How does a small helical protein grip a surface that is part grease and part charge? This site on a fungal Arf GTPase activating protein mixes exposed hydrophobic side chains with polar loops and several lysines, and a binder must make up for the water it displaces.

Target: MSNKELTKQEITDVFKKLKAARRENKACFDCGAKNPTWSSVTFGVYLCLDCSAVHRNMGVHITFESNRSVVLDSWTVDQLRIMKVSGNANAAEWFRAHGTGNYKDAKAKYTSSAGVKYRVRIKRLCVGVS

Starting 67-residue minibinder: MTKAQKKLAKILRKRAKKGGMTEKEFQVALKELMKLAQNYSLEQVEETFNYQLESHMEDLAEEELNQ

Folding the sequences together gives this model.
């Protein structure tokens, strides 16, 4: 069942694997702070607490609550698939390729045409990963 | 910080030093943890720090093996 919630140990194991596969996931996507423990599921990126709070205040509107702690919150398989198909490296390349890699205003970056296209893209990719 | 938060911080600081965090790195983490403590239990704060520390130790081990 793709929407079943995982145990805490299963969640920890998944994030250890995702971090081991891609070093970029070891730093906050927005500010570079080491060892982020928060995330945006909307964009599939890892964030420190402060940058996660910025995302929460942007009013990002999708069907899922996006800001989750990789340590403290529960996770469904579908949410973890988004983190697998995205990740900081893929997101960074996307925004760079679409002329938004150097945006300093998080709201401008994530609500831009590039940001909207990216979150649709990663959801589509998750249908192909099962 | 409350008395309980100060007690936890002392414990975590000792773990941080054993795990190879500098004092500056620990102070950055501690500021974030004390913000977290506003809405989460001290057990949850400790869980978050232990995850961060394990990640830090893995990073250091990788750096040593690559040299």

All structures and binding effects here are computed, not measured. Each variant is built on, and compared with, the best design so far: the incumbent.

## Q38E and S55D

Do Q38E and S55D improve affinity?

Result: Yes, predicted affinity improves, and both carry forward. In the binder's third helix, Ser55 merely touched target Asn35. Asp55 hydrogen-bonds to it and forms salt bridges with target Lys19 and Lys26. Binder Gln52 and Asp59 also gain hydrogen bonds to Asn35, while Glu62 loses its bridge to Lys26. Position 38 makes no lasting contact either way, so Asp55 is the likelier contributor, though it isn't tested alone.

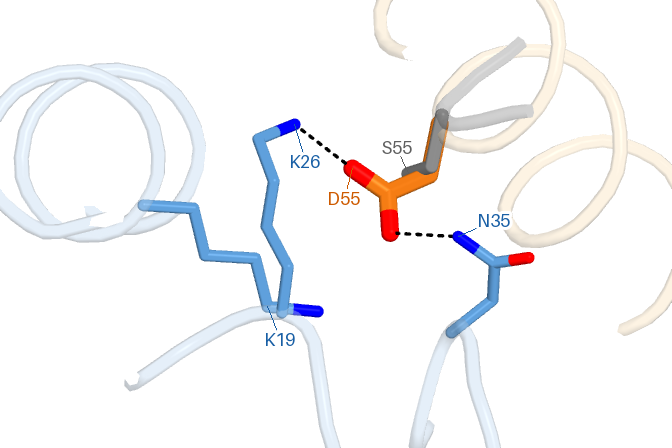
S55D beside target Lys19, Lys26 and Asn35, with the old side chain gray, the new one orange and target residues blue. Each close-up shows one of several predicted models, with close polar atoms joined by dashes; some don't hold up in repeat predictions, and the text doesn't count them.

## L36N

Is L36N likely to hurt the interaction?

Result: Yes, it likely hurts badly. Leu36, in the second helix, nestles against target Trp38 and Leu49. With asparagine, no reliable complex emerges, probably because a polar amide suits those greasy neighbours poorly.

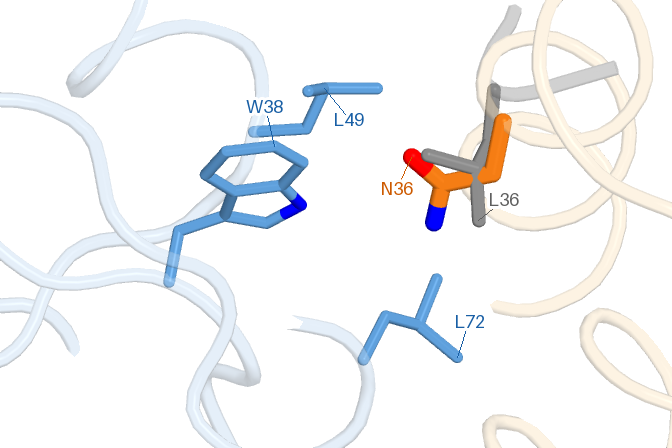
L36N with target Trp38, Leu49 and Leu72.

## T48Y and Q52K

Do T48Y and Q52K affect binding?

Result: They seem to: predicted binding weakens sharply. Both third-helix residues rested against target Thr37, and Gln52 hydrogen-bonded to the backbone of target Asn35. The variant's placement is uncertain, and either tyrosine's bulk or the loss of the amide could be responsible.

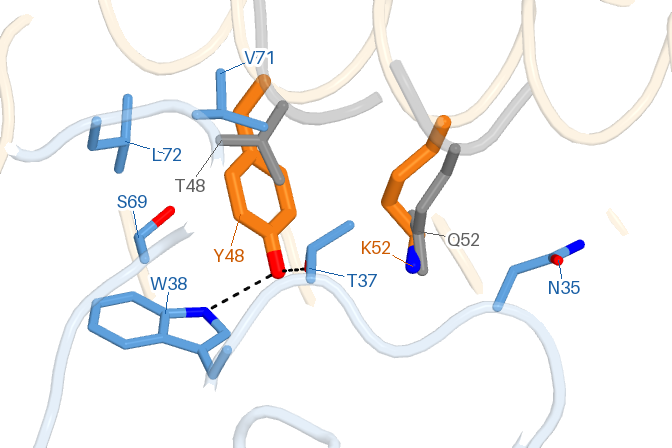
T48Y and Q52K near target Asn35, Thr37 and Trp38.

## Y40E

Does the Y40E version bind better than the incumbent?

Result: No, modelled binding declines. From a binder loop, Tyr40 spans target Trp38 and Leu72. Glutamate keeps only Leu72, and binder Leu36 loses Trp38 too, suggesting that the ring helps hold this hydrophobic cluster together.

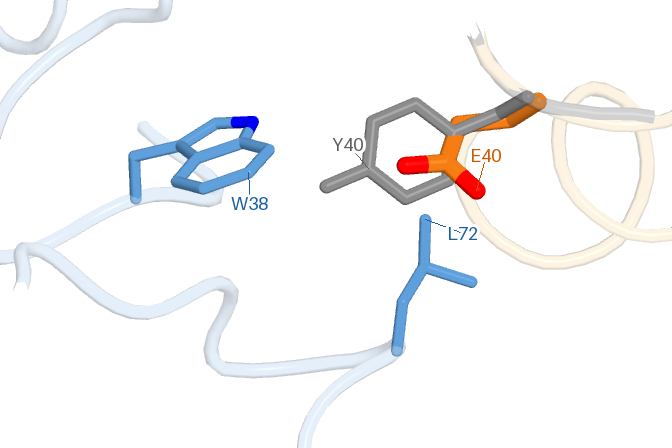
Y40E with target Trp38 and Leu72.

## E47F and D55G

Do E47F and D55G give better affinity?

Result: No, much poorer predicted affinity. Third-helix Glu47 paired with target Lys8 and lay against Val71 and Leu72; phenylalanine only grazes Val71. Gly55 gives up aspartate's salt bridges and hydrogen bond, and binder Gln52 loses its backbone bond to target Asn35. Either mutation could be costly.

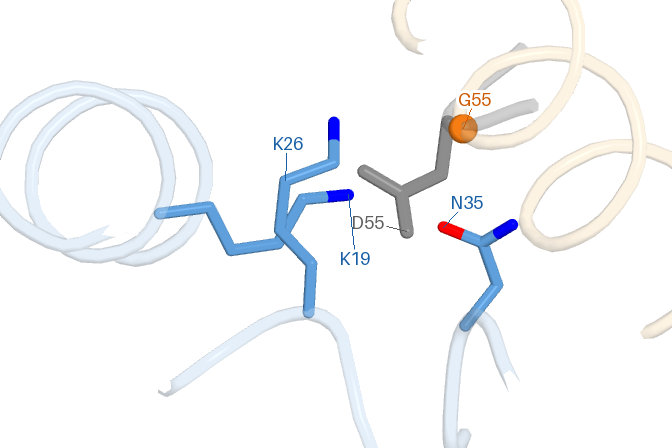
D55G with target Lys19, Lys26 and Asn35.

## L36A

Does L36A improve affinity?

Result: No, computed affinity drops steeply, and the binder finds no convincing placement. Alanine is nonpolar but probably too short to reach target Trp38 and Leu49 as leucine does.

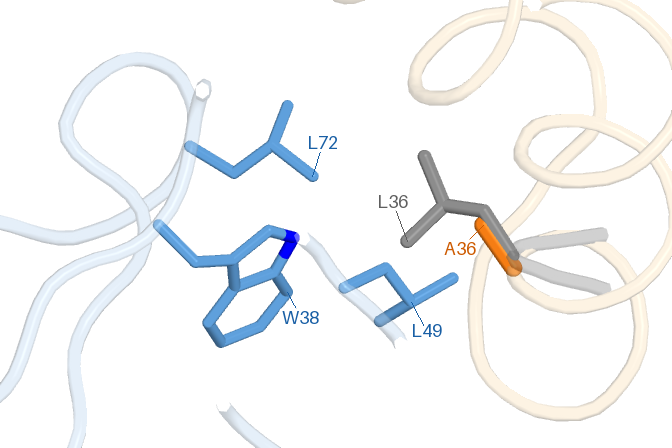
L36A with target Trp38, Leu49 and Leu72.

## E54K

Is E54K likely to hurt the interaction?

Result: No, it should actually help, and it joins the incumbent. Third-helix Glu54 had a salt bridge with target Lys16, whereas Lys54 has no persistent partner on the target. The contacts don't explain the gain.

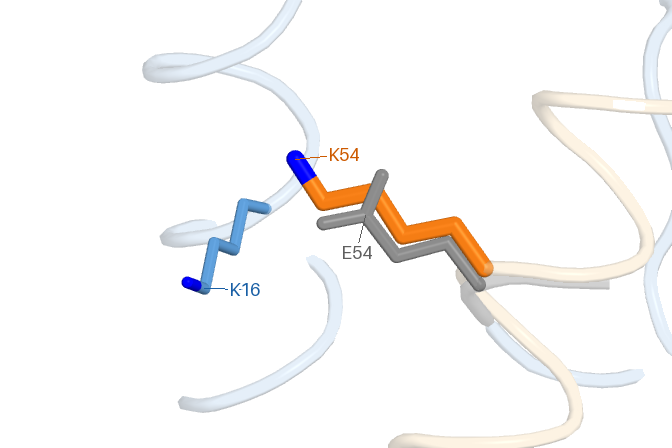
E54K with target Lys16.

## Q44M and E47Y

Do Q44M and E47Y affect binding?

Result: They seem to: modelled binding weakens greatly. In the third helix, Met44 touches target Leu72 as glutamine did. Tyr47 meets target Lys8 and Val71 but loses the salt bridge and Leu72, while binder Asp55 drops its hydrogen bond to target Asn35. This points toward position 47, without clearing Met44.

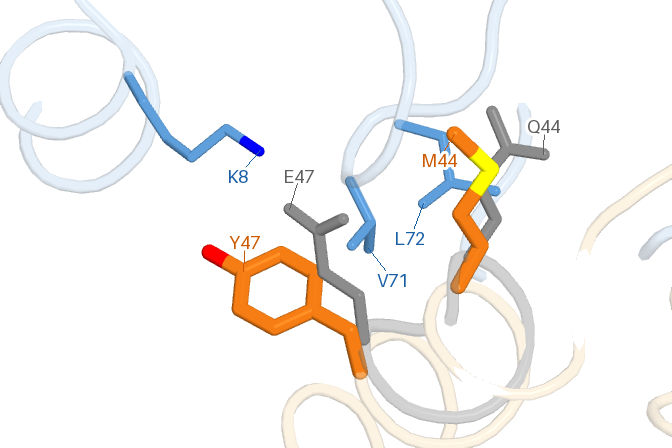
Q44M and E47Y with target Lys8, Val71 and Leu72.

## E32Y

Does the E32Y version bind better than the incumbent?

Result: No, predicted binding declines. Second-helix Glu32 touches target Leu49 and hydrogen-bonds to its backbone. Tyrosine spreads across target Cys48, Leu49 and Asp50 but forfeits that bond, apparently a poor trade.

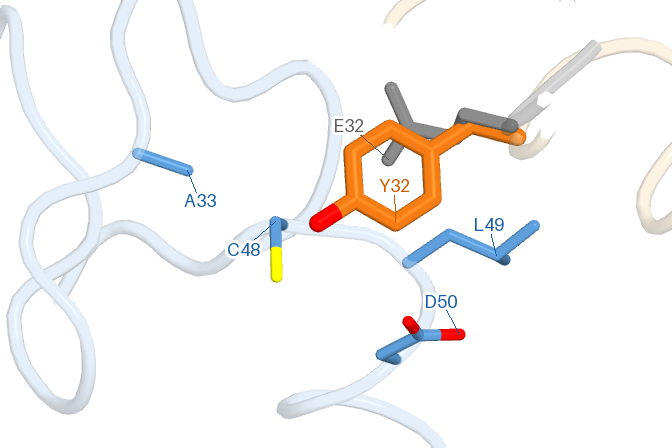
E32Y with target Cys48, Leu49 and Asp50.

## Q52T and D59P

Do Q52T and D59P give better affinity?

Result: No, far poorer computed affinity, with no trustworthy binding mode. Gln52 and Asp59 both hydrogen-bonded to target Asn35, and Asp59 also paired with target Lys26. Threonine has less reach, and proline removes a charge and may distort the third helix; their effects can't be separated.

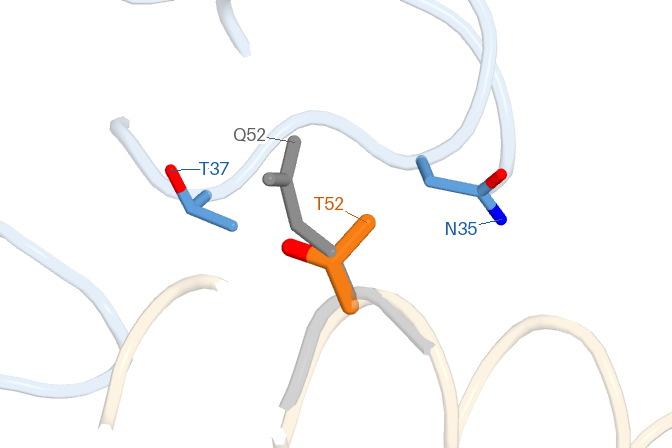
Q52T near target Asn35 and Thr37, with the variant laid onto the earlier design's pose.

## K35R and E58R

Do K35R and E58R improve affinity?

Result: Yes, predicted affinity improves, and both are kept. Second-helix Arg35 retains lysine's salt bridge with target Asp50, and its broad, flat tip may explain the added packing against Leu49 and Asp50. Third-helix Glu58 had been pairing with target Lys16; Arg58 simply lies against it. Neither mutation can take sole credit, but a bridge to Lys16 again looks dispensable.

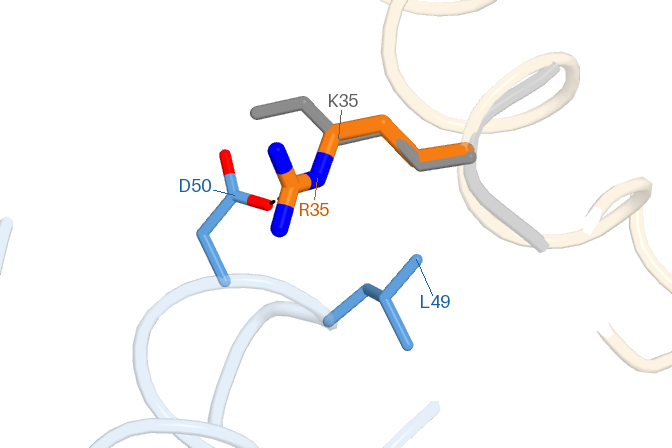
K35R with target Leu49 and Asp50.

## D59E and E62L

Are D59E and E62L likely to hurt the interaction?

Result: Yes, they likely hurt severely, leaving the docking uncertain. In the incumbent, both third-helix acids pair with target Lys26, and Asp59 bonds to target Asn35. Leucine removes a charge, while the longer glutamate may misplace the other.

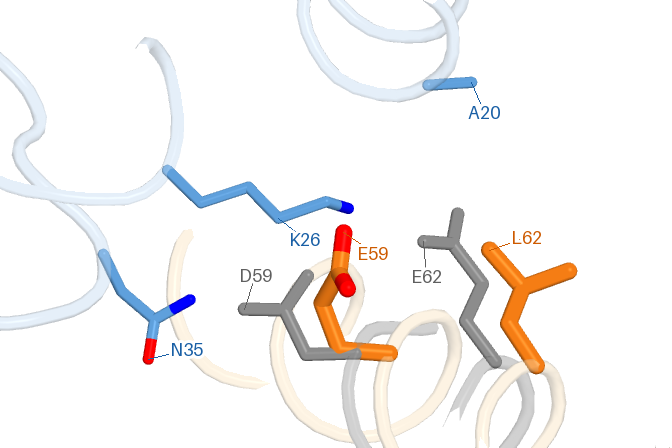
D59E and E62L near target Ala20, Lys26 and Asn35, laid onto the earlier design's pose.

## L36F

Does L36F affect binding?

Result: It seems to: predicted binding weakens. Phenylalanine keeps target Trp38 and Leu49 and adds Leu72, but binder Tyr51 loses target Thr37. The ring may nudge the interface apart. Alongside asparagine and alanine, this suggests that position 36 needs both hydrophobicity and the right size.

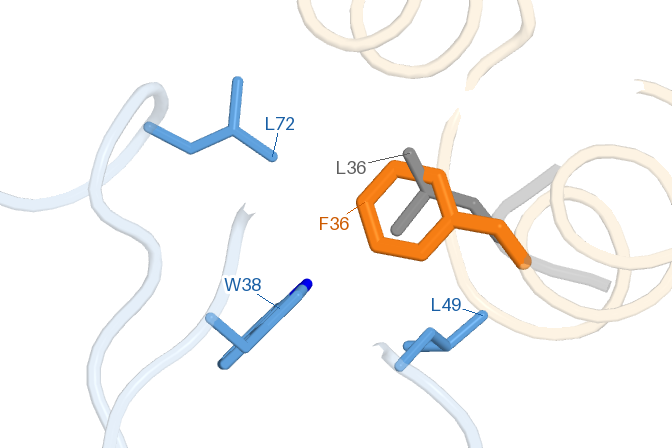
L36F with target Trp38, Leu49 and Leu72.

## Q52R

Does the Q52R version bind better than the incumbent?

Result: No, modelled binding declines dramatically, and no dependable complex forms. Gln52 fits against target Asn35 and Thr37, bonding to the former's backbone. Arginine alone is enough to upset this, suggesting that the loop prefers a neutral amide of glutamine's length, consistent with the lysine and threonine variants.

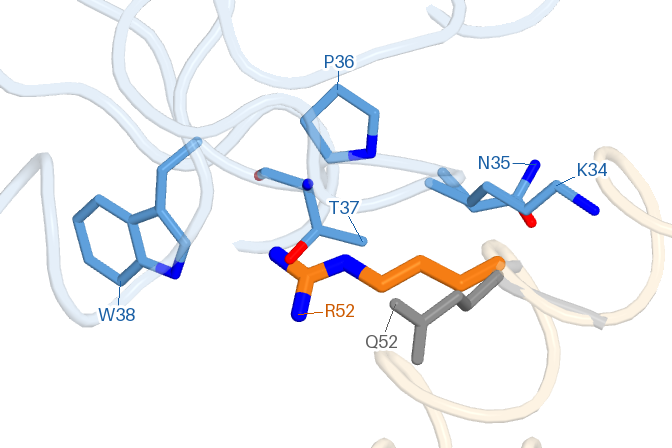
Q52R near target Asn35, Thr37 and Trp38, laid onto the earlier design's pose.

## H56Q and D59Y

Do H56Q and D59Y give better affinity?

Result: No, much poorer predicted affinity, and the binder's position is unresolved. Third-helix His56 and Asp59 both hydrogen-bonded to target Asn35. Tyrosine also cannot replace the salt bridge to target Lys26, though either mutation may disturb this polar network.

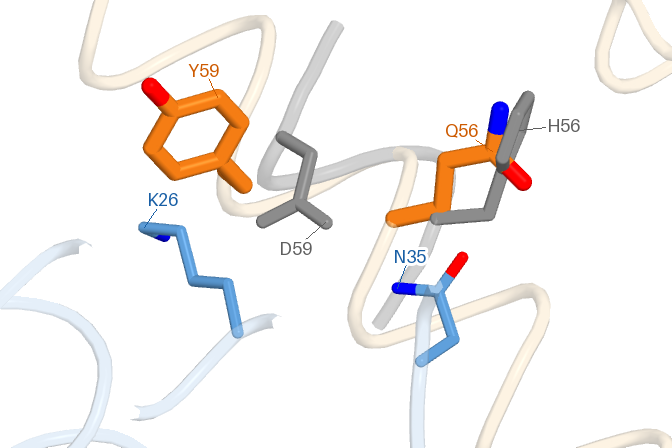
H56Q and D59Y near target Lys26 and Asn35, laid onto the earlier design's pose.

## R58H and E62S

Do R58H and E62S improve affinity?

Result: No, computed affinity drops substantially. His58 still touches target Lys16, but Ser62 loses glutamate's bridge to target Lys26. Binder Tyr51 gains a hydrogen bond to target Lys19, while Gln52 loses packing against target Asn35. The missing acid is a plausible, unproven cause.

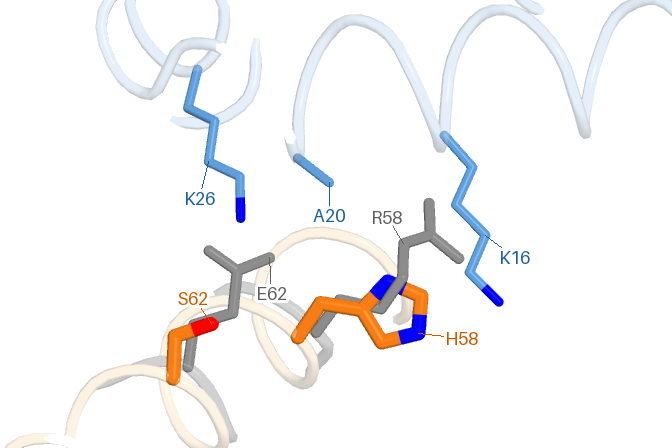
R58H and E62S with target Lys16, Ala20 and Lys26.

## What the target wants

The best design combines K35R, Q38E, E54K, S55D and E58R. It has a confidently modelled interface and is predicted to bind far better than the start.

Final sequence: MTKAQKKLAKILRKRAKKGGMTEKEFQVALKELMRLAENYSLEQVEETFNYQLKDHMRDLAEEELNQ

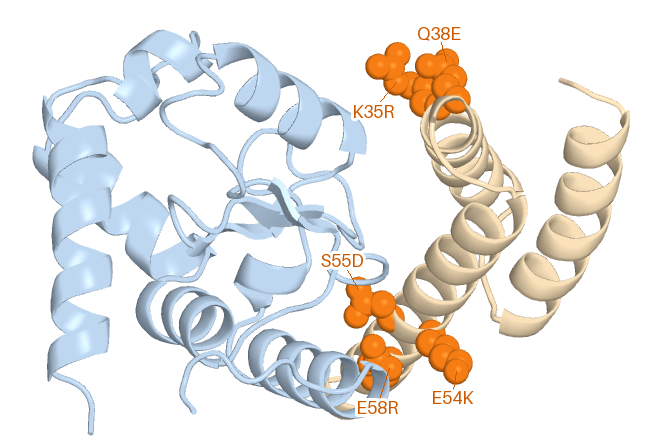
The final complex, with the target pale blue, the binder pale orange and side chains that differ from the start as orange spheres.

The predictions favor a snug hydrophobic core: binder Leu36 and Tyr40 over target Trp38, Leu49 and Leu72, with Thr48 and Tyr51 against target Thr37. Beside it, binder Glu32 bonds to the backbone of target Leu49, and Arg35 pairs with target Asp50.

They also favor polar binder side chains around target Asn35, especially Gln52, joined by Asp55, His56 and Asp59. The best design meets target Lys8 with Glu47, Lys19 with Asp55, and Lys26 with Asp59 and Glu62, although the evidence for these acids comes from paired mutations. Target Lys16 seems to need no acidic partner.

On these predictions, avoid making binder position 36 polar, smaller or aromatic, swapping Tyr40 for an acid, putting a positive charge at 52, or trading well-placed acids for aromatic rings.